Mutating a minibinder against a bacterial pyridoxamine 5'-phosphate oxidase domain protein

The surface covered by the binder combined a helical stretch, rich in nonpolar side chains, with neighbouring strands and loops. It belonged to a bacterial pyridoxamine 5'-phosphate oxidase N-terminal domain-containing protein. Every structure and binding outcome described here was computed, and none was measured.

Target sequence: MNEVLNFLKSNPVQFFATVGLDNKPKVRPFQFMLEKDGKLFFCTSNEKEVYKEIKSNPYVELCSSSLESVWVRLHGKVIFKNDPDIKSKILENNPLIKSIYQTPDNPIFEIFYLEGAEAVFYDFSGNPPKKYSL

Starting minibinder, 94 residues: GSRERARVLREAADFAEKTIRAYRRLARGGSRRAVLDTLTDVYSKMREAMRLGASFAELERALRERAREKGLEADIDAVVREVYDARMIALDGQ

Predicted structure:
């Protein structure tokens, strides 16, 4: 868990892949928000195409890489959760997200976590990839 | 218009300068909240400028020009990187 959290915080642009409504792959930049009770939280707007995609098919994967040629693939099932305290913490600590949504009760502001998540770390060491079940 | 875009770019530069000064104060025991608040304002003006048709190159130029004017060149790279990453993240997914 700490290795996963540290990597996501240090490499904040995570390319987030979904199954599109046309059953084809879609991908865009995301940022991990926070961990609570072993769950990794993200956010989005319910007006975005990605929201419609994950509502239709909740299985997702993200990829992020470091300048040291290490990268992570993190996959799981999206579970939306309306938790005002978590929304407030996201806004308090993420100026970009605060600039977008302003308040935790903004009706387009959605947060979710990944259920059954697995992170797999890759590098060029020749060693087997390291896996974390979350 | 282009006058409104120029005004918003100047305002973004104003908040970037405040952010740098807030970071310097934080390094001396100052408020993390002040850094976060000034960054929120930078991001708000970035988003407004982009809605008015500003490119990232125009935004970066405005920030670096202000840094040169105020003797803050050593500090501006970190803010520009923050803004670049924020632009990527905000436009499509979140």
């Amino acid at each position: 868990m700490n290795e996963v959290l540290n990597f996501l915080k240090s490499n904040p642009v995570q390319f987030f892949a979904t199954v599109g409504l046309d059953n084809k792959p879609k991908v865009r930049p995301f940022q991990f928000m926070l961990e609570k009770d072993g769950k990794l939280f993200f956010c989005t707007s319910n007006e975005k195409e990605v929201y419609k995609e994950i509502k239709s098919n909740p299985y997702v994967e993200l990829c992020s890489s470091s300048l040291e040629s290490v990268w992570v693939r993190l996959h799981g099932k999206v579970i939306f959760k309306n938790d005002p305290d978590i929304k407030s913490k996201i806004l308090e600590n993420n100026p970009l997200i605060k600039s977008i949504y302003q308040t935790p009760d903004n009706p387009i502001f959605e947060i979710f976590y990944l259920e059954g998540a697995e992170a797999v770390f890759y590098d060029f060491s020749g060693n087997p990839p390291k896996k974390y079940s979350l | 218009g282009s006058r409104e875009r120029a005004r918003v770019l100047r305002e973004a530069a104003d908040f970037a300068e405040k952010t740098i000064r807030a970071y310097r104060r934080l390094a001396r025991g100052g408020s993390r909240r002040a850094v976060l608040d000034t960054l929120t304002d930078v991001y708000s003006k970035m988003r407004e400028a982009m809605r008015l048709g500003a490119s990232f190159a125009e935004l970066e130029r405005a920030l670096r020009e202000r840094a040169r004017e105020k003797g803050l060149e050593a500090d501006i790279d970190a803010v520009v990187r923050e803004v670049y990453d924020a632009r990527m993240i905000a436009l499509d997914g979140q």

At the start, the binder's helix 2 lay along the target's helical stretch from Glu92 to Ile100. Its helix 4 met target Val13, Phe15, Pro29 to Gln31, Lys48 and Leu96, and its C-terminal tail reached target Arg28, Phe30, Gln31, Cys43, Thr44 and Tyr101. Each candidate was made from, and compared with, the best design so far, called the baseline. All mutations were in the binder.

Candidate 1. The mutation p.Tyr43Phe altered a helix 2 residue that rested on target Pro95 and Leu96. In terms of predicted binding, it was an improvement over the starting design and became the baseline. Phenylalanine kept both contacts. These partners are nonpolar, so removing the hydroxyl probably spared a polar group an unsuitable setting while preserving the ring.

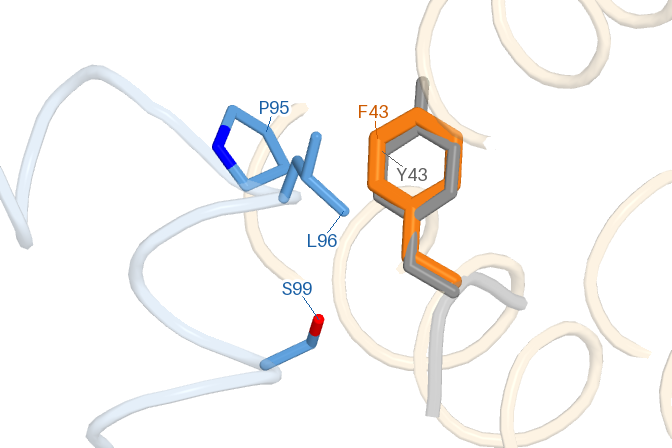
Binder p.Tyr43Phe beside target Pro95, Leu96 and Ser99, with the old side chain gray, the new one orange and target residues blue. Here and below, any dashes link polar atoms that lie close in one sampled model; the text goes by what most predictions agree on, which may be fewer bonds.

Candidate 2. This combined p.Arg32Asn, p.Phe43Thr and p.Gln94Trp. In helix 2, Arg32 had hydrogen-bonded to target Asn93 and Phe43 had covered target Pro95 and Leu96, while the terminal Gln94 had packed and hydrogen-bonded around target Gln31 and Cys43. Introducing the three sharply decreased predicted affinity, and they were discarded. No reliable binding arrangement emerged. Losing the ring and enlarging the terminus were both plausible causes, but could not be separated.

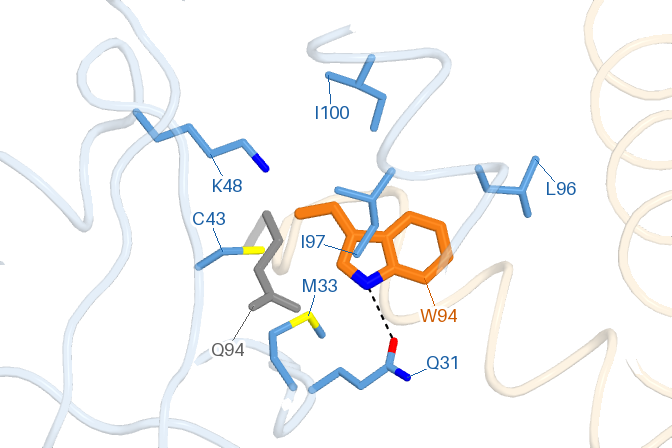
Binder p.Gln94Trp with target residues including Gln31, Met33, Cys43 and Ile97.

Candidate 3. Three helix 2 mutations came together: p.Leu36Ile, p.Phe43Met and p.Met46Phe. Leu36 had touched target Pro95, Phe43 had touched Pro95 and Leu96, and Met46 had only grazed Leu96. Modelled association was disfavored relative to the baseline, which stayed. Ile36 and Met43 kept their partners, but Phe46 found no lasting one. Other contacts shifted, with a salt bridge forming between binder Asp37 and target Lys98 and the bond from binder Gly93 to target Thr44 disappearing. A ring at 46 apparently did not substitute for one at 43.

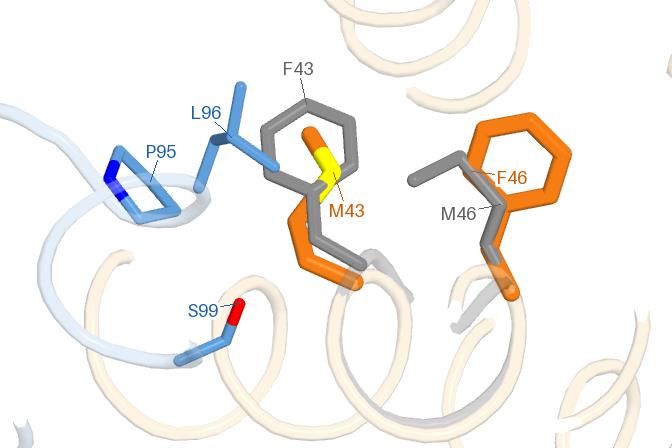
Binder p.Phe43Met and p.Met46Phe with target Pro95, Leu96 and Ser99.

Candidate 4. The mutations p.Glu65Arg in helix 3 and p.Arg87Ala in helix 4 replaced residues with no persistent target contact. In terms of computed binding, the pair improved on the baseline, and both were carried forward. Neither new residue engaged the target, so contacts did not explain the gain. An effect on the binder's own helices or charge distribution was possible.

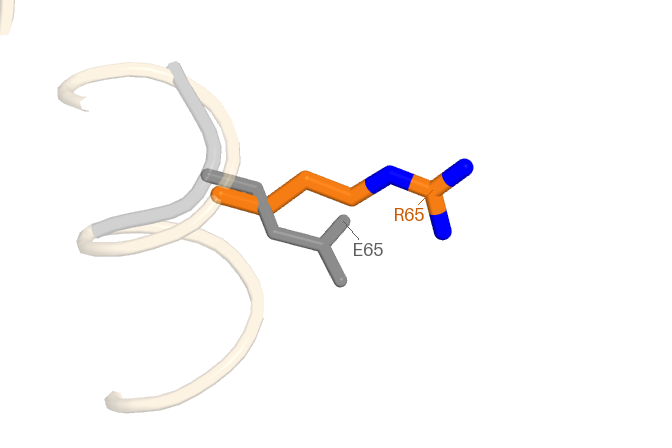
Binder p.Glu65Arg, with no target residue near enough to be drawn.

Candidate 5. Here p.Phe43Met was tested alone, replacing the ring that lay on target Pro95 and Leu96. Introducing it greatly decreased predicted affinity, and Phe43 was retained. The complex could not be modelled with confidence. Methionine is nonpolar but flexible, which suggested that this patch preferred a flat, rigid face. Why the same mutation cost less alongside the other changes in candidate 3 was unclear.

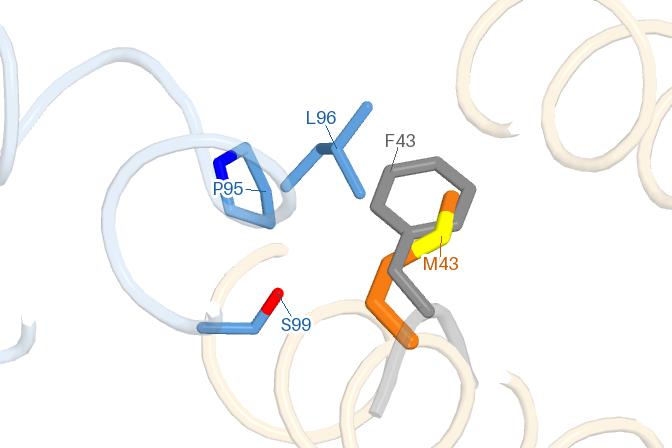
Binder p.Phe43Met beside target Pro95, Leu96 and Ser99.

Candidate 6. This carried p.Arg33Ser and p.Ser44Asp in helix 2 and p.Asp92Ala in the tail. Arg33 and Ser44 had brushed target Glu92 and Ser99, respectively, and Asp92 had lain against target Arg28. Predicted association was disfavored relative to the baseline, and the set was dropped. Ser33 had no regular partner, Asp44 still brushed Ser99, and Ala92 touched Arg28 and Pro29. Binder Gln94 lost its packing on target Cys43. Removing two charges that each faced an opposite charge may have contributed.

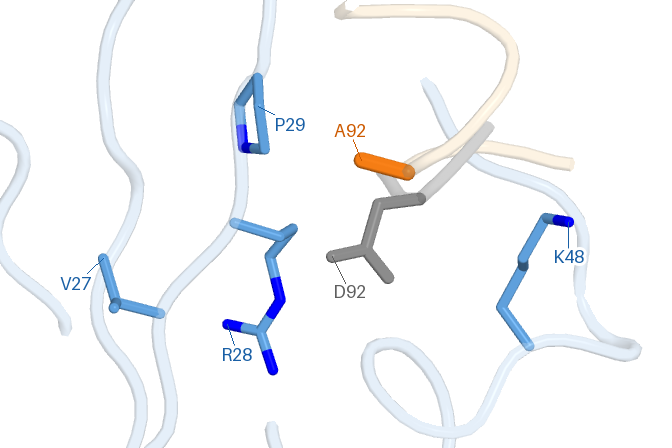
Binder p.Asp92Ala with target Val27, Arg28, Pro29 and Lys48.

Candidate 7. The mutations were p.Asp85Ser and p.Ala90Asn in helix 4 and p.Gly93Asp in the tail. Asp85 had touched target Val13, Ala90 had touched target Leu96, and the Gly93 backbone had bonded to target Thr44. In terms of predicted binding, this was neither a gain nor a loss, and the baseline stayed. Ser85 and Asn90 made only marginal contacts. Asp93 hydrogen-bonded to the backbone of target Val50, while binder Gln94 let go of target Phe30 and Gln31. The new bond may have offset those losses.

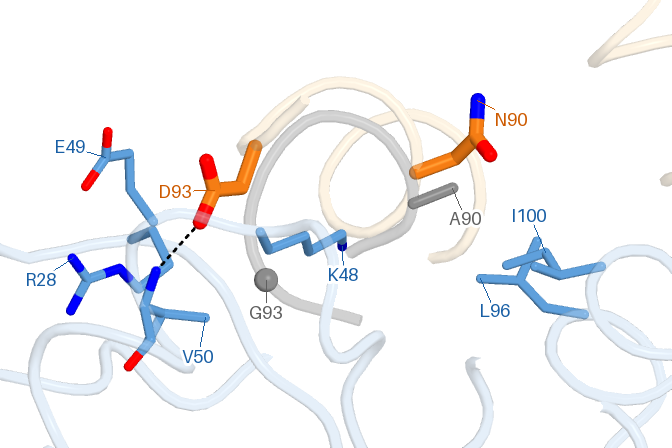
Binder p.Gly93Asp and p.Ala90Asn, with the old binder laid onto the new pose, among target residues including Lys48, Val50 and Leu96.

Candidate 8. The single mutation p.Asp92Trp changed the tail residue resting on target Arg28. Introducing it decreased computed affinity by a large margin, so Asp92 stayed. Tryptophan made no stable contact. Binder Gln94 gained backbone bonds to target Pro29 and Thr44, but helix 2 lost contacts from Arg32, Leu39 and Thr40. A small acid probably suited the positively charged arginine better, and the bulky ring may also have shifted the binder.

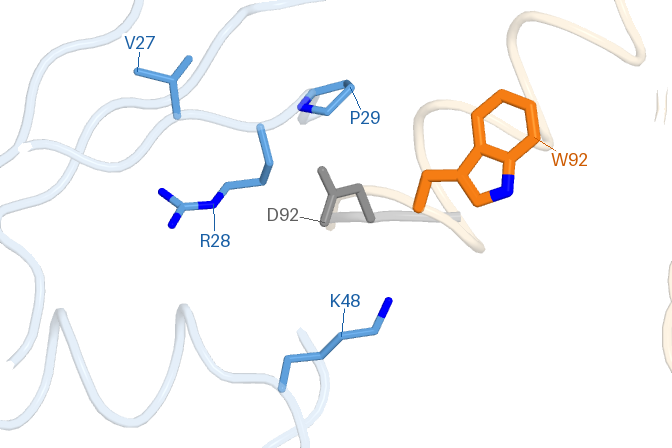
Binder p.Asp92Trp with target Val27, Arg28, Pro29 and Lys48.

Candidate 9. In helix 4, p.Met88Phe replaced a side chain that packed against target Phe15 and Pro29. For this binder, modelled association was disfavored relative to the baseline, and Met88 was kept. The ring held both partners and added target Val13. However, binder Asp85 lost Val13, and binder Gln94 lost its packing on target Gln31 and Cys43. The stiffer side chain may have gained its contact at the expense of its neighbours.

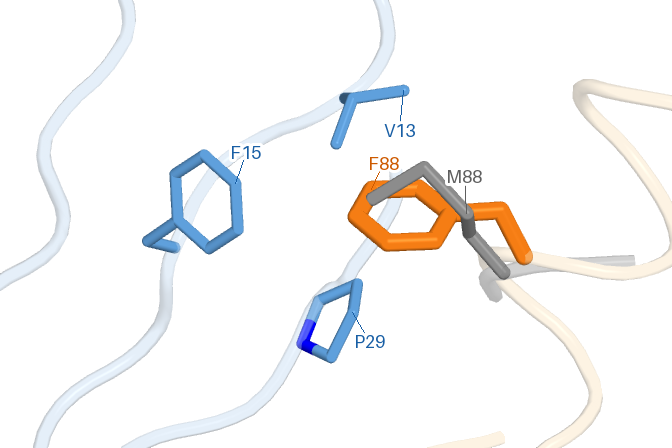
Binder p.Met88Phe beside target Val13, Phe15 and Pro29.

Candidate 10. This combined p.Arg32Lys, p.Ala86Ile and p.Asp92Ser. The original residues had contacted target Asn93, Leu96 and Arg28, respectively. In terms of predicted binding, it was a long step backward from the baseline and was discarded. No trustworthy pose was obtained. Isoleucine may have crowded Leu96, and serine removed the charge beside Arg28, but no single mutation could be blamed.

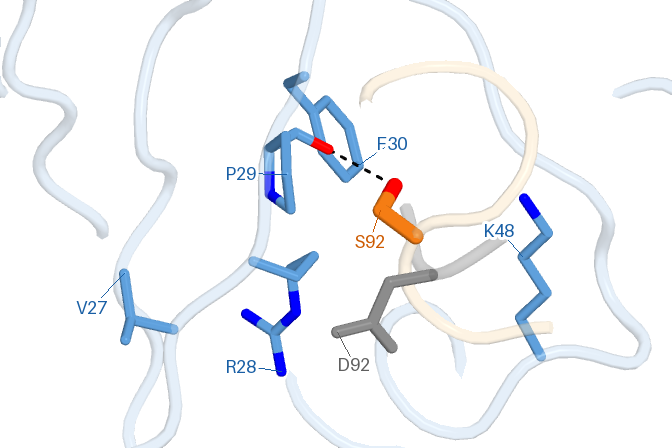
Binder p.Asp92Ser with target residues including Arg28, Pro29 and Lys48.

Candidate 11. The mutation p.Ala90Leu enlarged a helix 4 residue that sat against target Leu96. Introducing it decreased predicted affinity, and Ala90 remained. Leucine kept Leu96, reached target Ile97 and made a backbone hydrogen bond to target Lys48. These added contacts did not account for the decline, and they illustrated that touching more of the target need not improve a design.

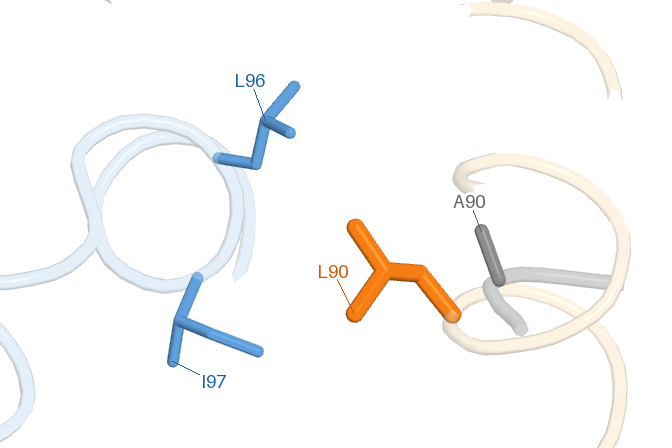
Binder p.Ala90Leu beside target Leu96 and Ile97.

Candidate 12. At the end of helix 4, p.Leu91Arg replaced a residue that scarcely reached target Lys48. For this binder, predicted association was favored over the baseline, and Arg91 was carried forward. Its contact with Lys48 was equally faint, and binder Met88 lost target Phe15, so the interface offered no explanation. A charged side chain may simply have suited an exposed position better than leucine.

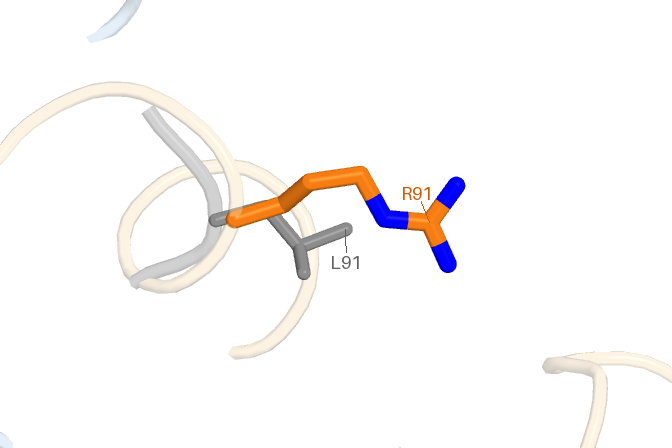
Binder p.Leu91Arg, with no target residue close enough to be drawn.

Candidate 13. The mutations were p.Arg33Glu, p.Phe43Leu and p.Met88Glu. Arg33 had bonded to the backbone of target Glu92, Phe43 had covered target Pro95 and Leu96, and Met88 had packed on target Val13 and Pro29. In terms of modelled binding, this was a major step backward, and the baseline stayed. Glu33 lost the bond and Glu88 only skimmed its partners, though Leu43 kept both contacts and binder Ile89 gained Val13. An acid near another acid, a charge on a nonpolar patch and the missing ring could each have contributed.

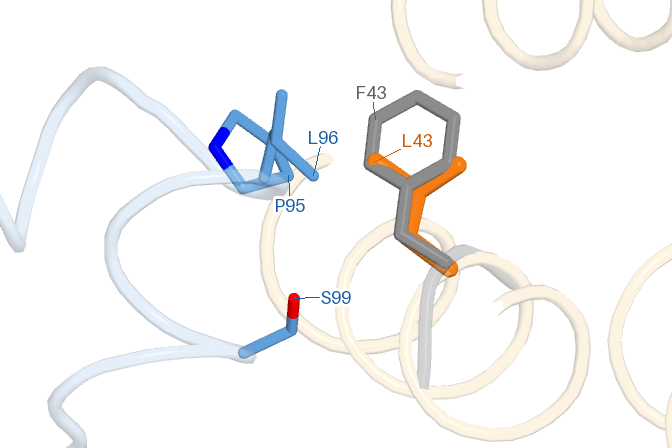
Binder p.Phe43Leu beside target Pro95, Leu96 and Ser99.

Candidate 14. This carried p.Lys18Leu in helix 1, p.Val42Leu in helix 2 and p.Gln94Asn at the terminus. Lys18 and Val42 had no sustained target contact. Gln94 had packed on target Phe30 and hydrogen-bonded to the Gln31 and Cys43 backbones and, through its own backbone, to Tyr101. Introducing the three increased predicted affinity, and all entered the baseline. Asn94 preserved those interactions and added packing on target Gln31, Cys43 and Ile97. The shorter amide may have fitted more snugly, but the leucines, still off the interface, could also have helped by stabilizing the binder.

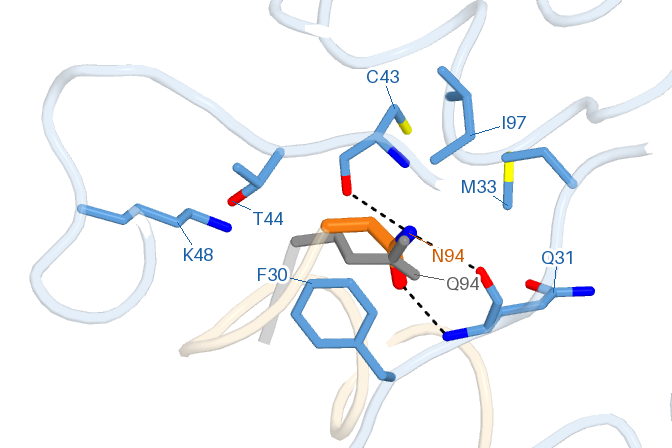
Binder p.Gln94Asn among target residues including Phe30, Gln31, Cys43 and Ile97.

Candidate 15. The mutations were p.Arg5Met, p.Arg32Glu and p.Asp85Asn. Arg5, in helix 1, had been off the interface, whereas Arg32 had bonded to target Asn93 and Asp85 had touched target Val13. Computed association was on par with the baseline, and none was adopted. Met5 and Glu32 made no lasting contact, and Asn85 kept Val13. The bond to Asn93 therefore seemed dispensable, at least in this combination.

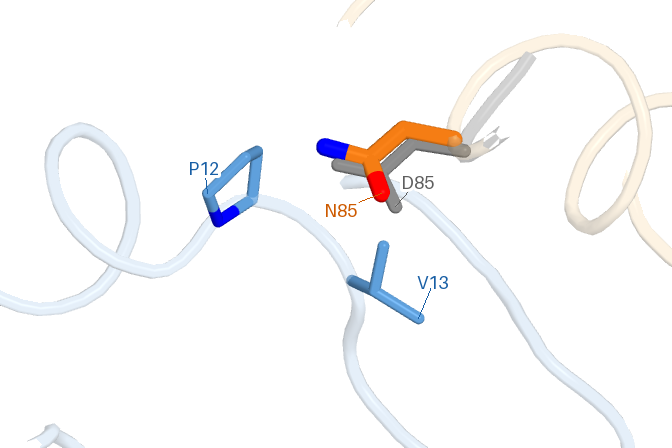
Binder p.Asp85Asn beside target Pro12 and Val13.

Candidate 16. This combined p.Arg47Glu, p.Ile89Val and p.Gly93Pro. Arg47, in helix 2, had bonded to the target Ser99 backbone and packed on Ile100. Ile89, in helix 4, had touched target Phe30, Gln31 and Leu96, and Gly93 had bonded to target Thr44. In terms of predicted binding, the set was a step backward and was dropped. Glu47 bonded to Ser99 but lost Ile100, and Val89 added target Pro29. Pro93 lost Thr44, and binder Asn94 lost Phe30 and its bond to Gln31. Proline restricts the backbone and may have misplaced the tail, though its effect was not isolated.

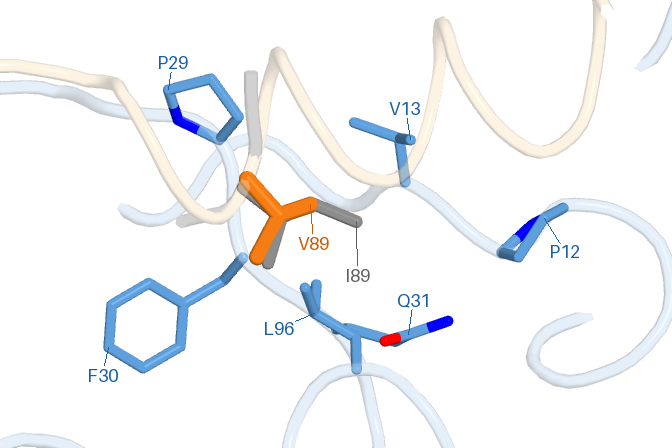
Binder p.Ile89Val with target residues including Pro29, Phe30, Gln31 and Leu96.

Candidate 17. The mutation p.Glu58Gln neutralized a helix 3 residue that lay away from the target. Introducing it decreased modelled affinity, so Glu58 stayed. Gln58 likewise had no partner, yet binder Arg33 lost its bond to target Glu92, Thr40 lost target Pro95, and Ile89 lost target Phe30. The effect was presumably indirect, and its route was not evident.

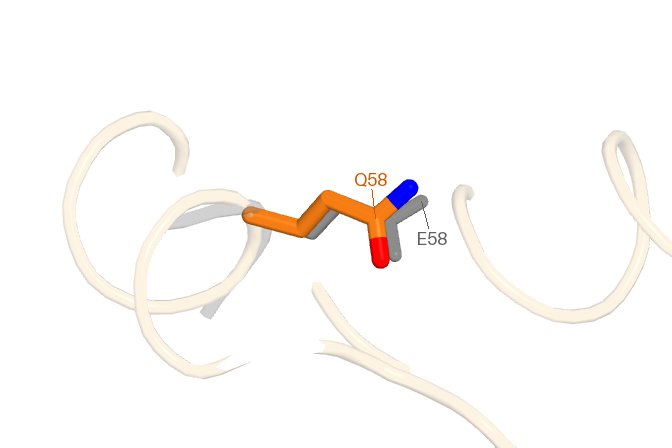
Binder p.Glu58Gln, with no target residue within drawing range.

Candidate 18. Here p.Asp85Asn was tested alone, at the helix 4 position touching target Val13. Predicted association was on par with the baseline, which was kept. Asparagine made the same contact. Valine offers no charge to pair with, which probably explained why an acid and an amide served equally well.

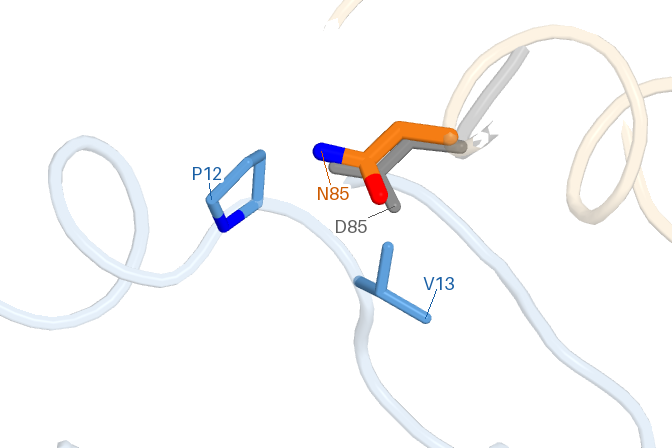
Binder p.Asp85Asn with target Pro12 and Val13.

Candidate 19. In helix 1, p.Leu26Phe replaced a residue without regular target contact. In terms of computed binding, it was neither a gain nor a loss, and Leu26 was retained. Phenylalanine also stayed off the interface, and the binder apparently accommodated the larger side chain.

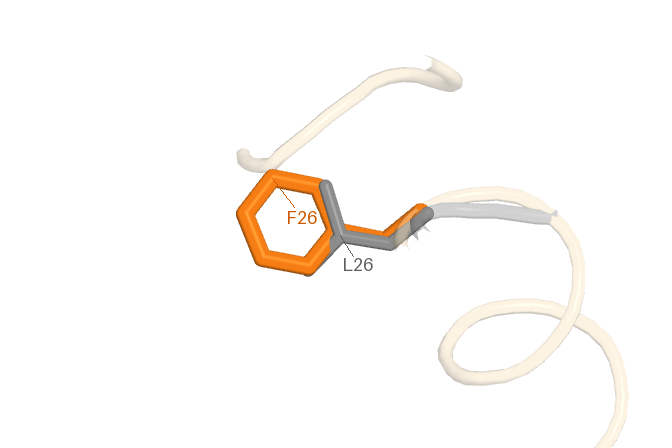
Binder p.Leu26Phe, with no target residue near enough to be shown.

The best design overall was candidate 14, carrying p.Lys18Leu, p.Val42Leu, p.Tyr43Phe, p.Glu65Arg, p.Arg87Ala, p.Leu91Arg and p.Gln94Asn. Its interface was modelled with confidence, and its predicted binding was far better than that of the starting design.

Final sequence: GSRERARVLREAADFAELTIRAYRRLARGGSRRAVLDTLTDLFSKMREAMRLGASFAELERALRRRAREKGLEADIDAVVREVYDAAMIARDGN

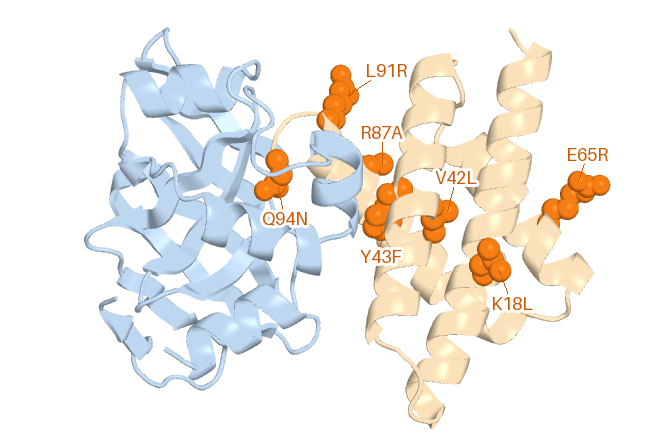
The whole final complex, with the target pale blue, the binder pale orange and the side chains that differ from the start as orange spheres.

Taken together, the predictions favored a binder that covered target Pro95 and Leu96 with nonpolar side chains. The clearest preference was for phenylalanine at binder position 43, flanked by Leu36, Leu39 and Thr40, with Arg47 reaching target Ser99 and Ile100. In helix 4, the best model placed small alanines at 86 and 90 against target Leu96, a flexible methionine at 88 against target Val13 and Pro29, and Ile89 between target Phe30 and Leu96. In the tail, the predictions favored a small acid at 92 beside target Arg28 and an amide at 94 that could bond to the backbone of target Gln31 and Cys43, with asparagine preferred as part of a combination.

The predictions argued against giving up the ring at binder position 43, against phenylalanine at 88, leucine at 90 or tryptophan at 92, and, less certainly, against an acid at 33 or 88 and proline at 93. Position 85 accepted other small polar residues. Changes away from the interface also moved predicted binding in both directions, so a longer set of contacts was not by itself the mark of a better design.